# Mutating a nanobody against acyl carrier protein

The target is acyl carrier protein from the Patescibacteria group: MTDTEILEEIKAIIEKQFGIEHENIEEDMELDQDLNITDLEIDDLISAIEYKYDIKIPEEKAADLVKVSDLVAYVYENINKTI

The starting nanobody, numbered sequentially along its chain: QVQLQESGGGLVQPGGSLRLSCTASESLSSLIRMGWYRQISGKERELVARIRIRRGITDYSDSVKGRFTITRDNTKNTVYLQMNSLKRGDTAVYYCNARMFVDDEPEDIWGQGTQVTVSS

All structures and outcomes here are computed predictions, and none has been checked by experiment.

## Step 1

What happens when the binder takes R55Y in CDR2 and D104E in CDR3?

The variant ranks far better and becomes the working design. Position 55 trades a salt bridge with target D43 for packing against target E59 and A62. Position 104 trades a hydrogen bond to target Y51 for a salt bridge with target K16, perhaps through glutamate's longer reach. Binder R33 and R54 also gain contacts. Neither mutation can be credited alone.

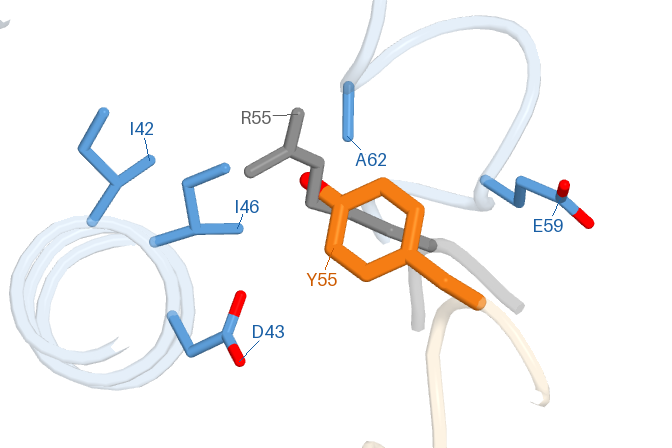
R55Y near target D43, E59 and A62, with the old side chain gray, the new one orange and target residues blue. Dashes in these pictures mark polar contacts in a single prediction; some don't hold up in repeat predictions, and the text doesn't count them.

## Step 2

How do R50V and R52H, both in CDR2, affect the design?

They are predicted to be very harmful. Both arginines lie against target L40, and binder R52 pairs with target D39 and D43. The variant has no reliable pose, plausibly because the replacements give up both reach and positive charge.

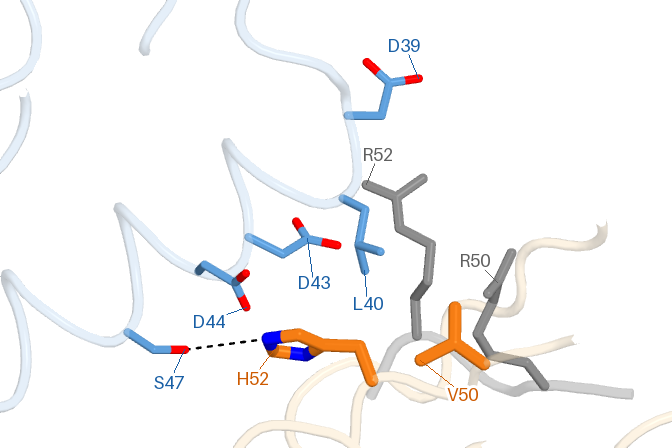
R50V and R52H beside target D39, L40 and D43.

## Step 3

What follows from R99K and E104S in CDR3?

The design ranks far worse and cannot be placed confidently. Binder R99 and E104 normally form salt bridges with target D44 and K16, respectively. Lysine keeps the charge but lacks arginine's flat, branched tip, while serine is short and neutral. Either could be responsible.

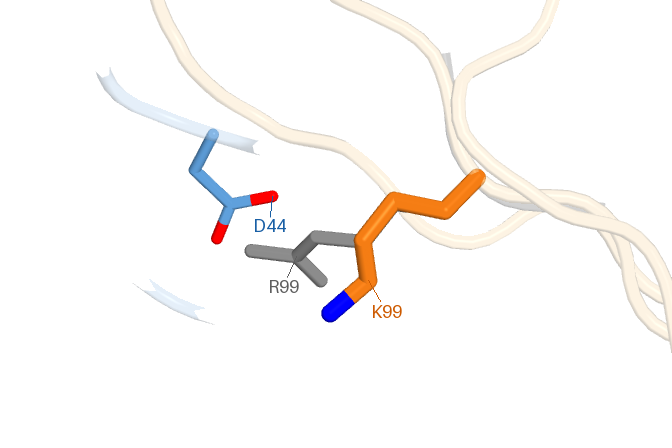
R99K near target D44, overlaid on the earlier pose.

## Step 4

What does enlarging a CDR3 aromatic with F101W do?

The modelled interaction gets much weaker. Tryptophan keeps the packing on target A48 and Y51 and adds S47. Elsewhere, binder R52 loses its salt bridge with target D43, and binder R54 its hydrogen bond to the target I57 backbone, which binder Y55 picks up. The bulkier ring may shift how the nanobody sits.

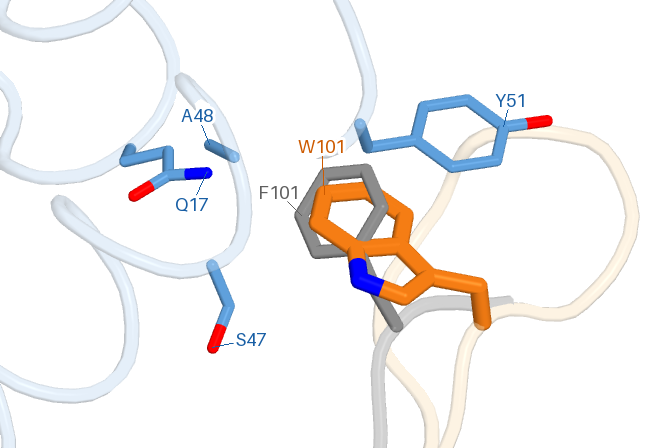
F101W beside target S47, A48 and Y51.

## Step 5

How does R54F in CDR2 fare with P106V in CDR3?

The pair is expected to hurt badly. Binder R54 forms a salt bridge with target E50, hydrogen-bonds to the I57 backbone and touches I46, P58 and E59, while binder P106 rests on target D44. Phenylalanine cannot supply those polar bonds, which may be why no dependable pose emerges.

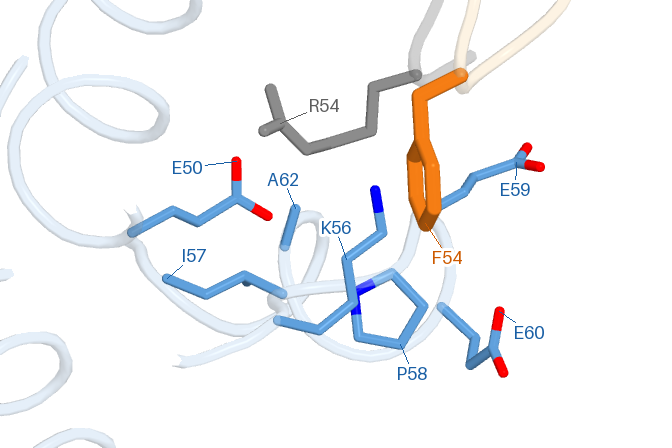
R54F near target E50, I57 and E59, overlaid on the earlier pose.

## Step 6

What comes of I32Q and R33L in CDR1?

This variant ranks far worse, and its placement is uncertain. Binder I32 packs against target D43 and S47, while binder R33 bonds to the target L40 backbone and pairs with D44. Leucine can make neither of those bonds, though the glutamine may also contribute.

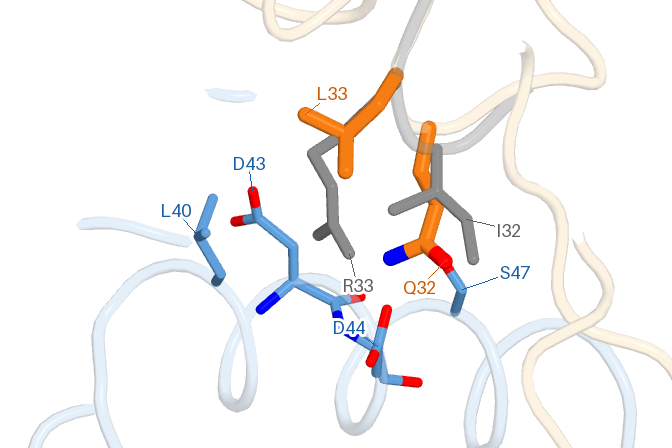
I32Q and R33L near target L40, D43, D44 and S47, overlaid on the earlier pose.

## Step 7

Where do Y55Q and R99H leave the design?

It ranks worse. Binder Q55 hydrogen-bonds to target D43 and keeps E59 but loses A62. Binder H99 offers target D44 a hydrogen bond in place of packing and a salt bridge. The new hydrogen bonds apparently do not repay these losses.

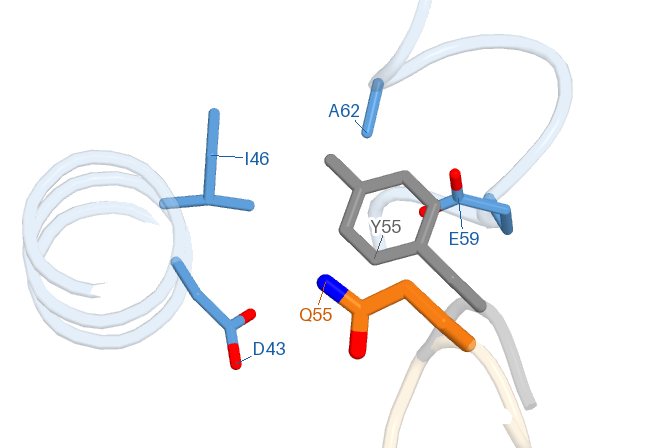
Y55Q beside target D43, E59 and A62.

## Step 8

What if Y55R is combined with E104Y?

The combination is predicted to be very harmful. It removes the ring lying against target E59 and A62 and the charge paired with target K16, leaving no trustworthy pose. The starting binder has a pose with R55, so that arginine alone seems an incomplete explanation.

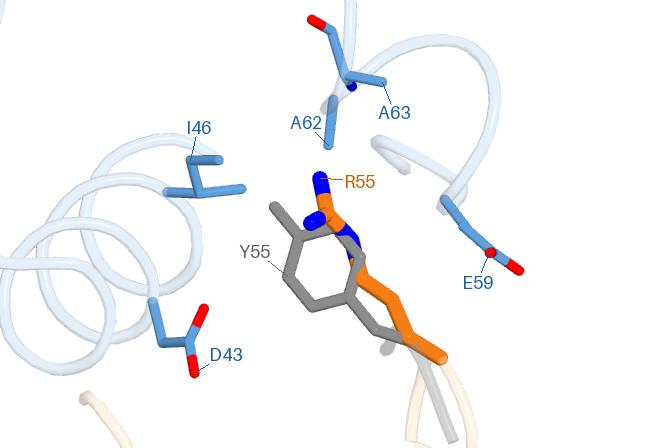
Y55R near target D43, E59 and A62, overlaid on the earlier pose.

## Step 9

What does F101M do in CDR3?

The modelled interaction gets much stronger, and F101M joins the working design. Methionine touches target S47, A48 and Y51, just as tryptophan does, so these contacts alone do not explain the gain. A slim, flexible chain may simply fit better. Binder E104 also moves from target K16 to Y51, and binder P106 gains contact with target Q17.

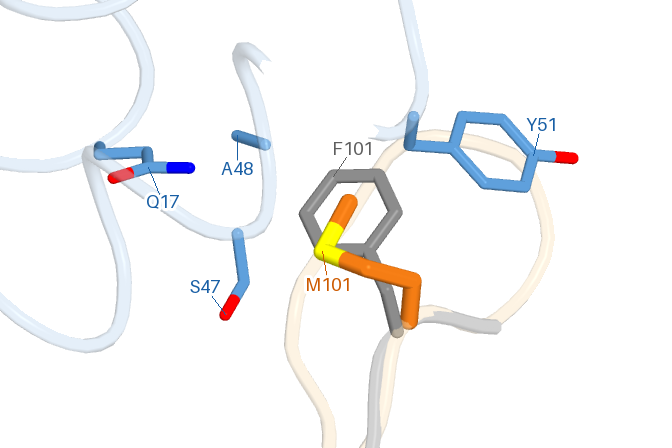
F101M beside target Q17, S47, A48 and Y51.

## Step 10

How does the design respond to R54F with R99E?

It ranks far worse, with no credible pose. The arginines paired with target E50 and D44 are both gone, and a glutamate facing D44 would probably be repelled.

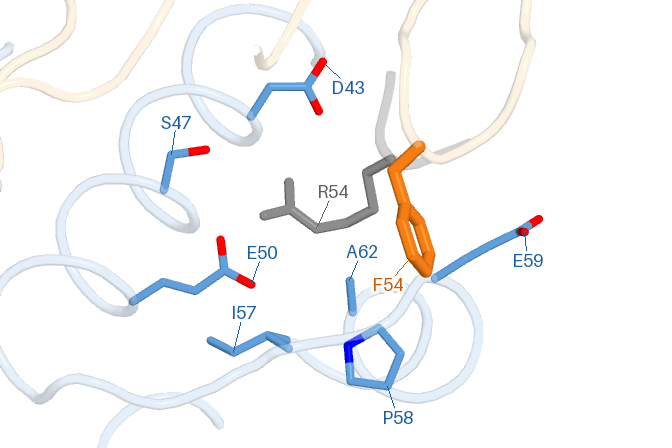
R54F near target E50, I57 and P58, overlaid on the earlier pose.

## Step 11

What is the effect of R54P alone?

It is expected to hurt greatly, and the binder's position becomes unclear. Proline cannot reproduce arginine's bonds to target E50 and I57, and it may also distort CDR2. Changing this one position is enough to upset the predicted complex.

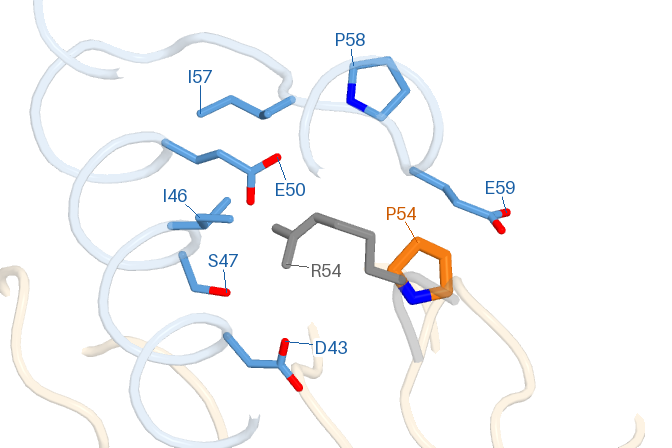
R54P near target I46, E50 and I57, overlaid on the earlier pose.

## Step 12

What happens with I32L and R54Y together?

The result ranks far worse and lacks a reliable pose. Tyrosine can hydrogen-bond but has no positive charge for target E50. Leucine alters the shape presented to target D43 and S47, and its share cannot be separated.

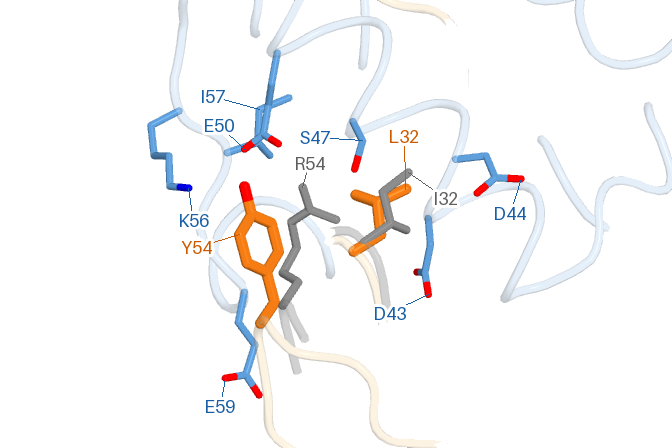
I32L and R54Y near target D43, S47 and E50, overlaid on the earlier pose.

## Step 13

How do E105G and P106A in CDR3 change things?

They make the modelled interaction much weaker. Binder E105 forms a salt bridge with target K16, whereas glycine only grazes K16 and Q17. Binder P106 packs against target Q17 and D44, whereas alanine makes a backbone hydrogen bond to Q17. The loop may also loosen, and binder R52 and R54 lose contacts too.

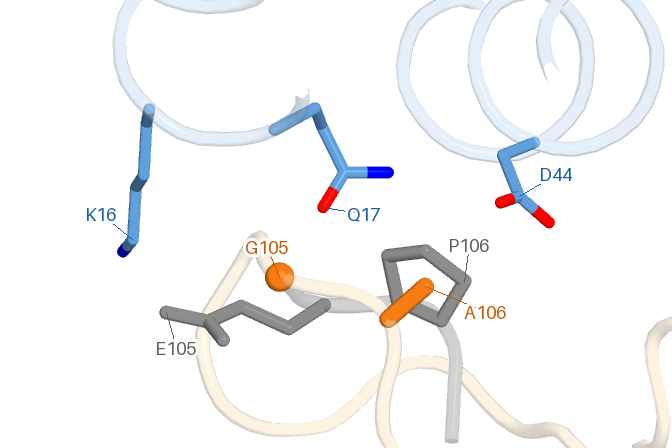
E105G and P106A beside target K16, Q17 and D44.

## Step 14

What does reversing a charge with R99D do?

It is predicted to be very harmful, and no convincing pose remains. Arginine lies against target D44 and complements its charge. Aspartate is shorter and would set one acid against another, a likely cause.

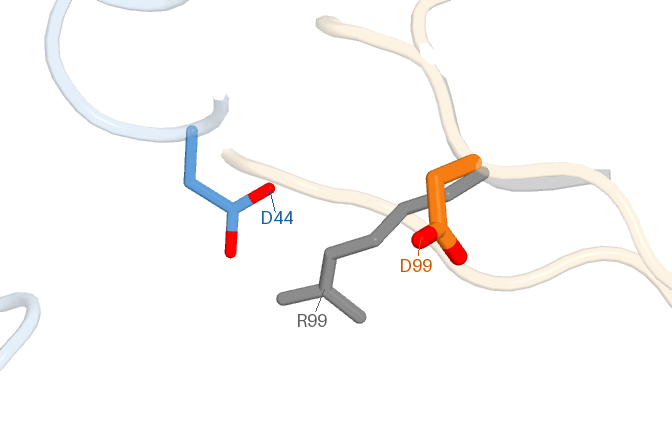
R99D near target D44, overlaid on the earlier pose.

## Step 15

How does R54H compare with the working design?

It ranks far worse. Histidine touches target I46, S47 and E50, but the E50 salt bridge becomes a hydrogen bond, and the contacts with I57, P58 and E59 disappear. It seems too short to span both the target's helix and the neighbouring loop.

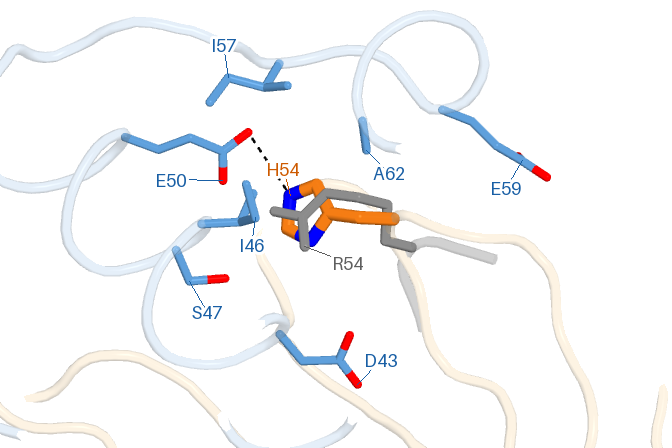
R54H beside target I46, S47, E50 and I57.

## Step 16

What results from R54Q and R99L?

Together they are expected to hurt severely, and the binder cannot be placed with confidence. Glutamine retains some hydrogen bonding ability and leucine some bulk, but neither can replace the salt bridges to target E50 and D44.

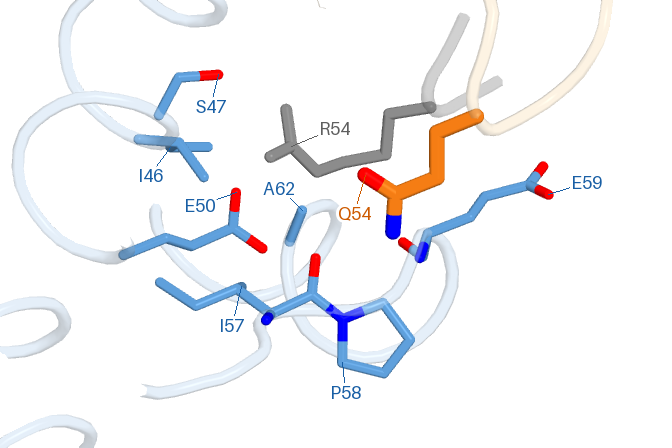
R54Q near target E50, I57 and E59, overlaid on the earlier pose.

## Step 17

What does introducing a hydroxyl with I32T do?

The modelled interaction gets weaker. Threonine keeps the contact with target D43 and exchanges packing on S47 for a hydrogen bond. Isoleucine's larger nonpolar surface appears to suit this spot better, despite its polar neighbours.

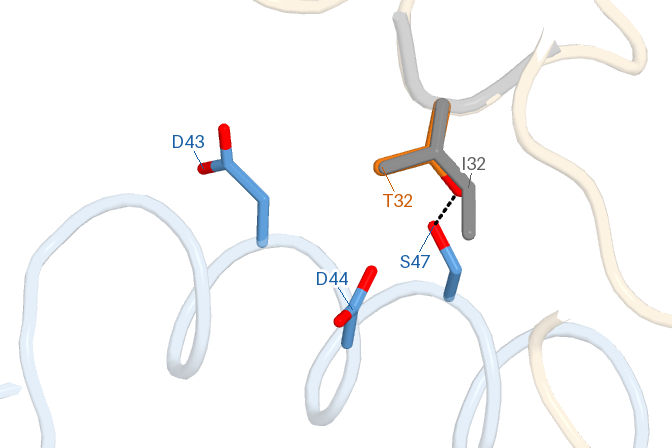
I32T beside target D43, D44 and S47.

## Step 18

How does I32V fare alongside R52T?

The pair ranks far worse and yields no dependable pose. Valine trims the side chain lying on target D43 and S47. Threonine lacks the length and charge that binder R52 brings to target L40 and D43. Both losses may matter.

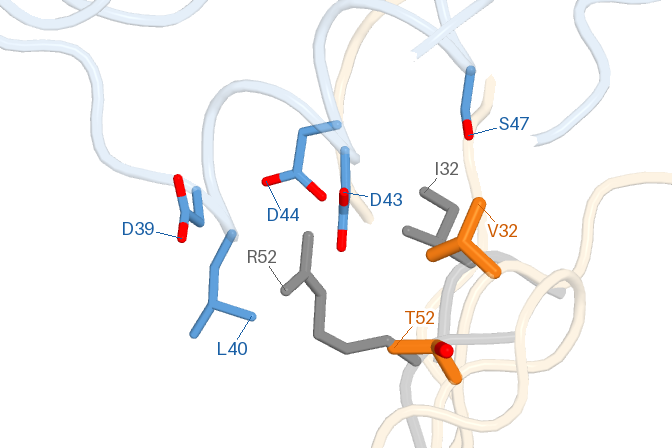
I32V and R52T near target L40, D43 and S47, overlaid on the earlier pose.

## Step 19

What if R52Y and Y55K swap the places of a positive charge and a ring in CDR2?

The swap is predicted to be very harmful, leaving the pose uncertain. Net charge is unchanged, but target D43 loses its arginine partner, and E59 and A62 their tyrosine. Where each group sits seems to matter.

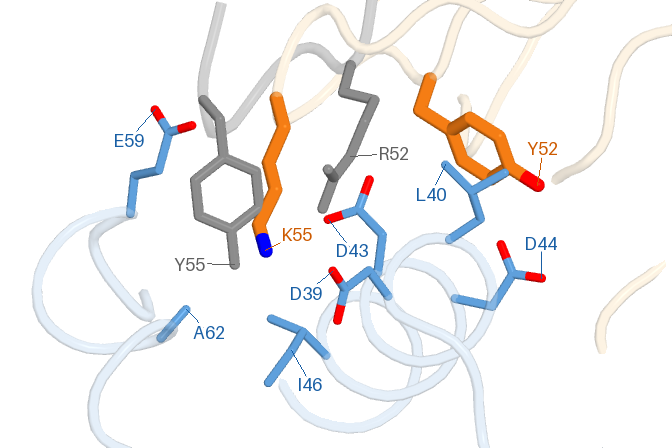
R52Y and Y55K beside target L40, D43, E59 and A62.

## What the predictions favor

The best design carries R55Y, F101M and D104E, ranks far better than the start and has a confidently predicted interface.

Its sequence is: QVQLQESGGGLVQPGGSLRLSCTASESLSSLIRMGWYRQISGKERELVARIRIRYGITDYSDSVKGRFTITRDNTKNTVYLQMNSLKRGDTAVYYCNARMMVDEEPEDIWGQGTQVTVSS

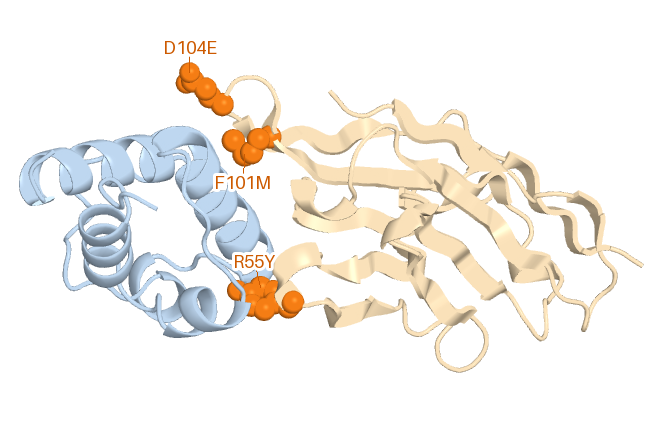
The final complex, with the target pale blue, the binder pale orange and side chains that differ from the start as orange spheres.

The predictions favor arginines facing the target's acids: binder R33 and R99 at target D44, binder R52 at target D43, and binder R54 at target E50, where it also reaches the I57 backbone. Binder R33, R50 and R52 additionally cover target L40. Single mutations support the importance of R54 and R99, while the other three arginines are changed only in paired mutations.

Around these charges, the favored packing residues are isoleucine at 32 against target D43 and S47, and methionine at 101 against target S47, A48 and Y51. Tyrosine at 55 lies against target E59 and A62, although its benefit is not separated from that of glutamate at 104. Binder E105 and P106, tested together, are best kept facing target K16 and Q17.

The predictions argue against shortening, neutralizing or reversing the charge of the retained arginines, placing tryptophan at 101, or paring down 105 and 106 together. They also warn against trading packing or a salt bridge for a hydrogen bond, as I32T and R54H both show.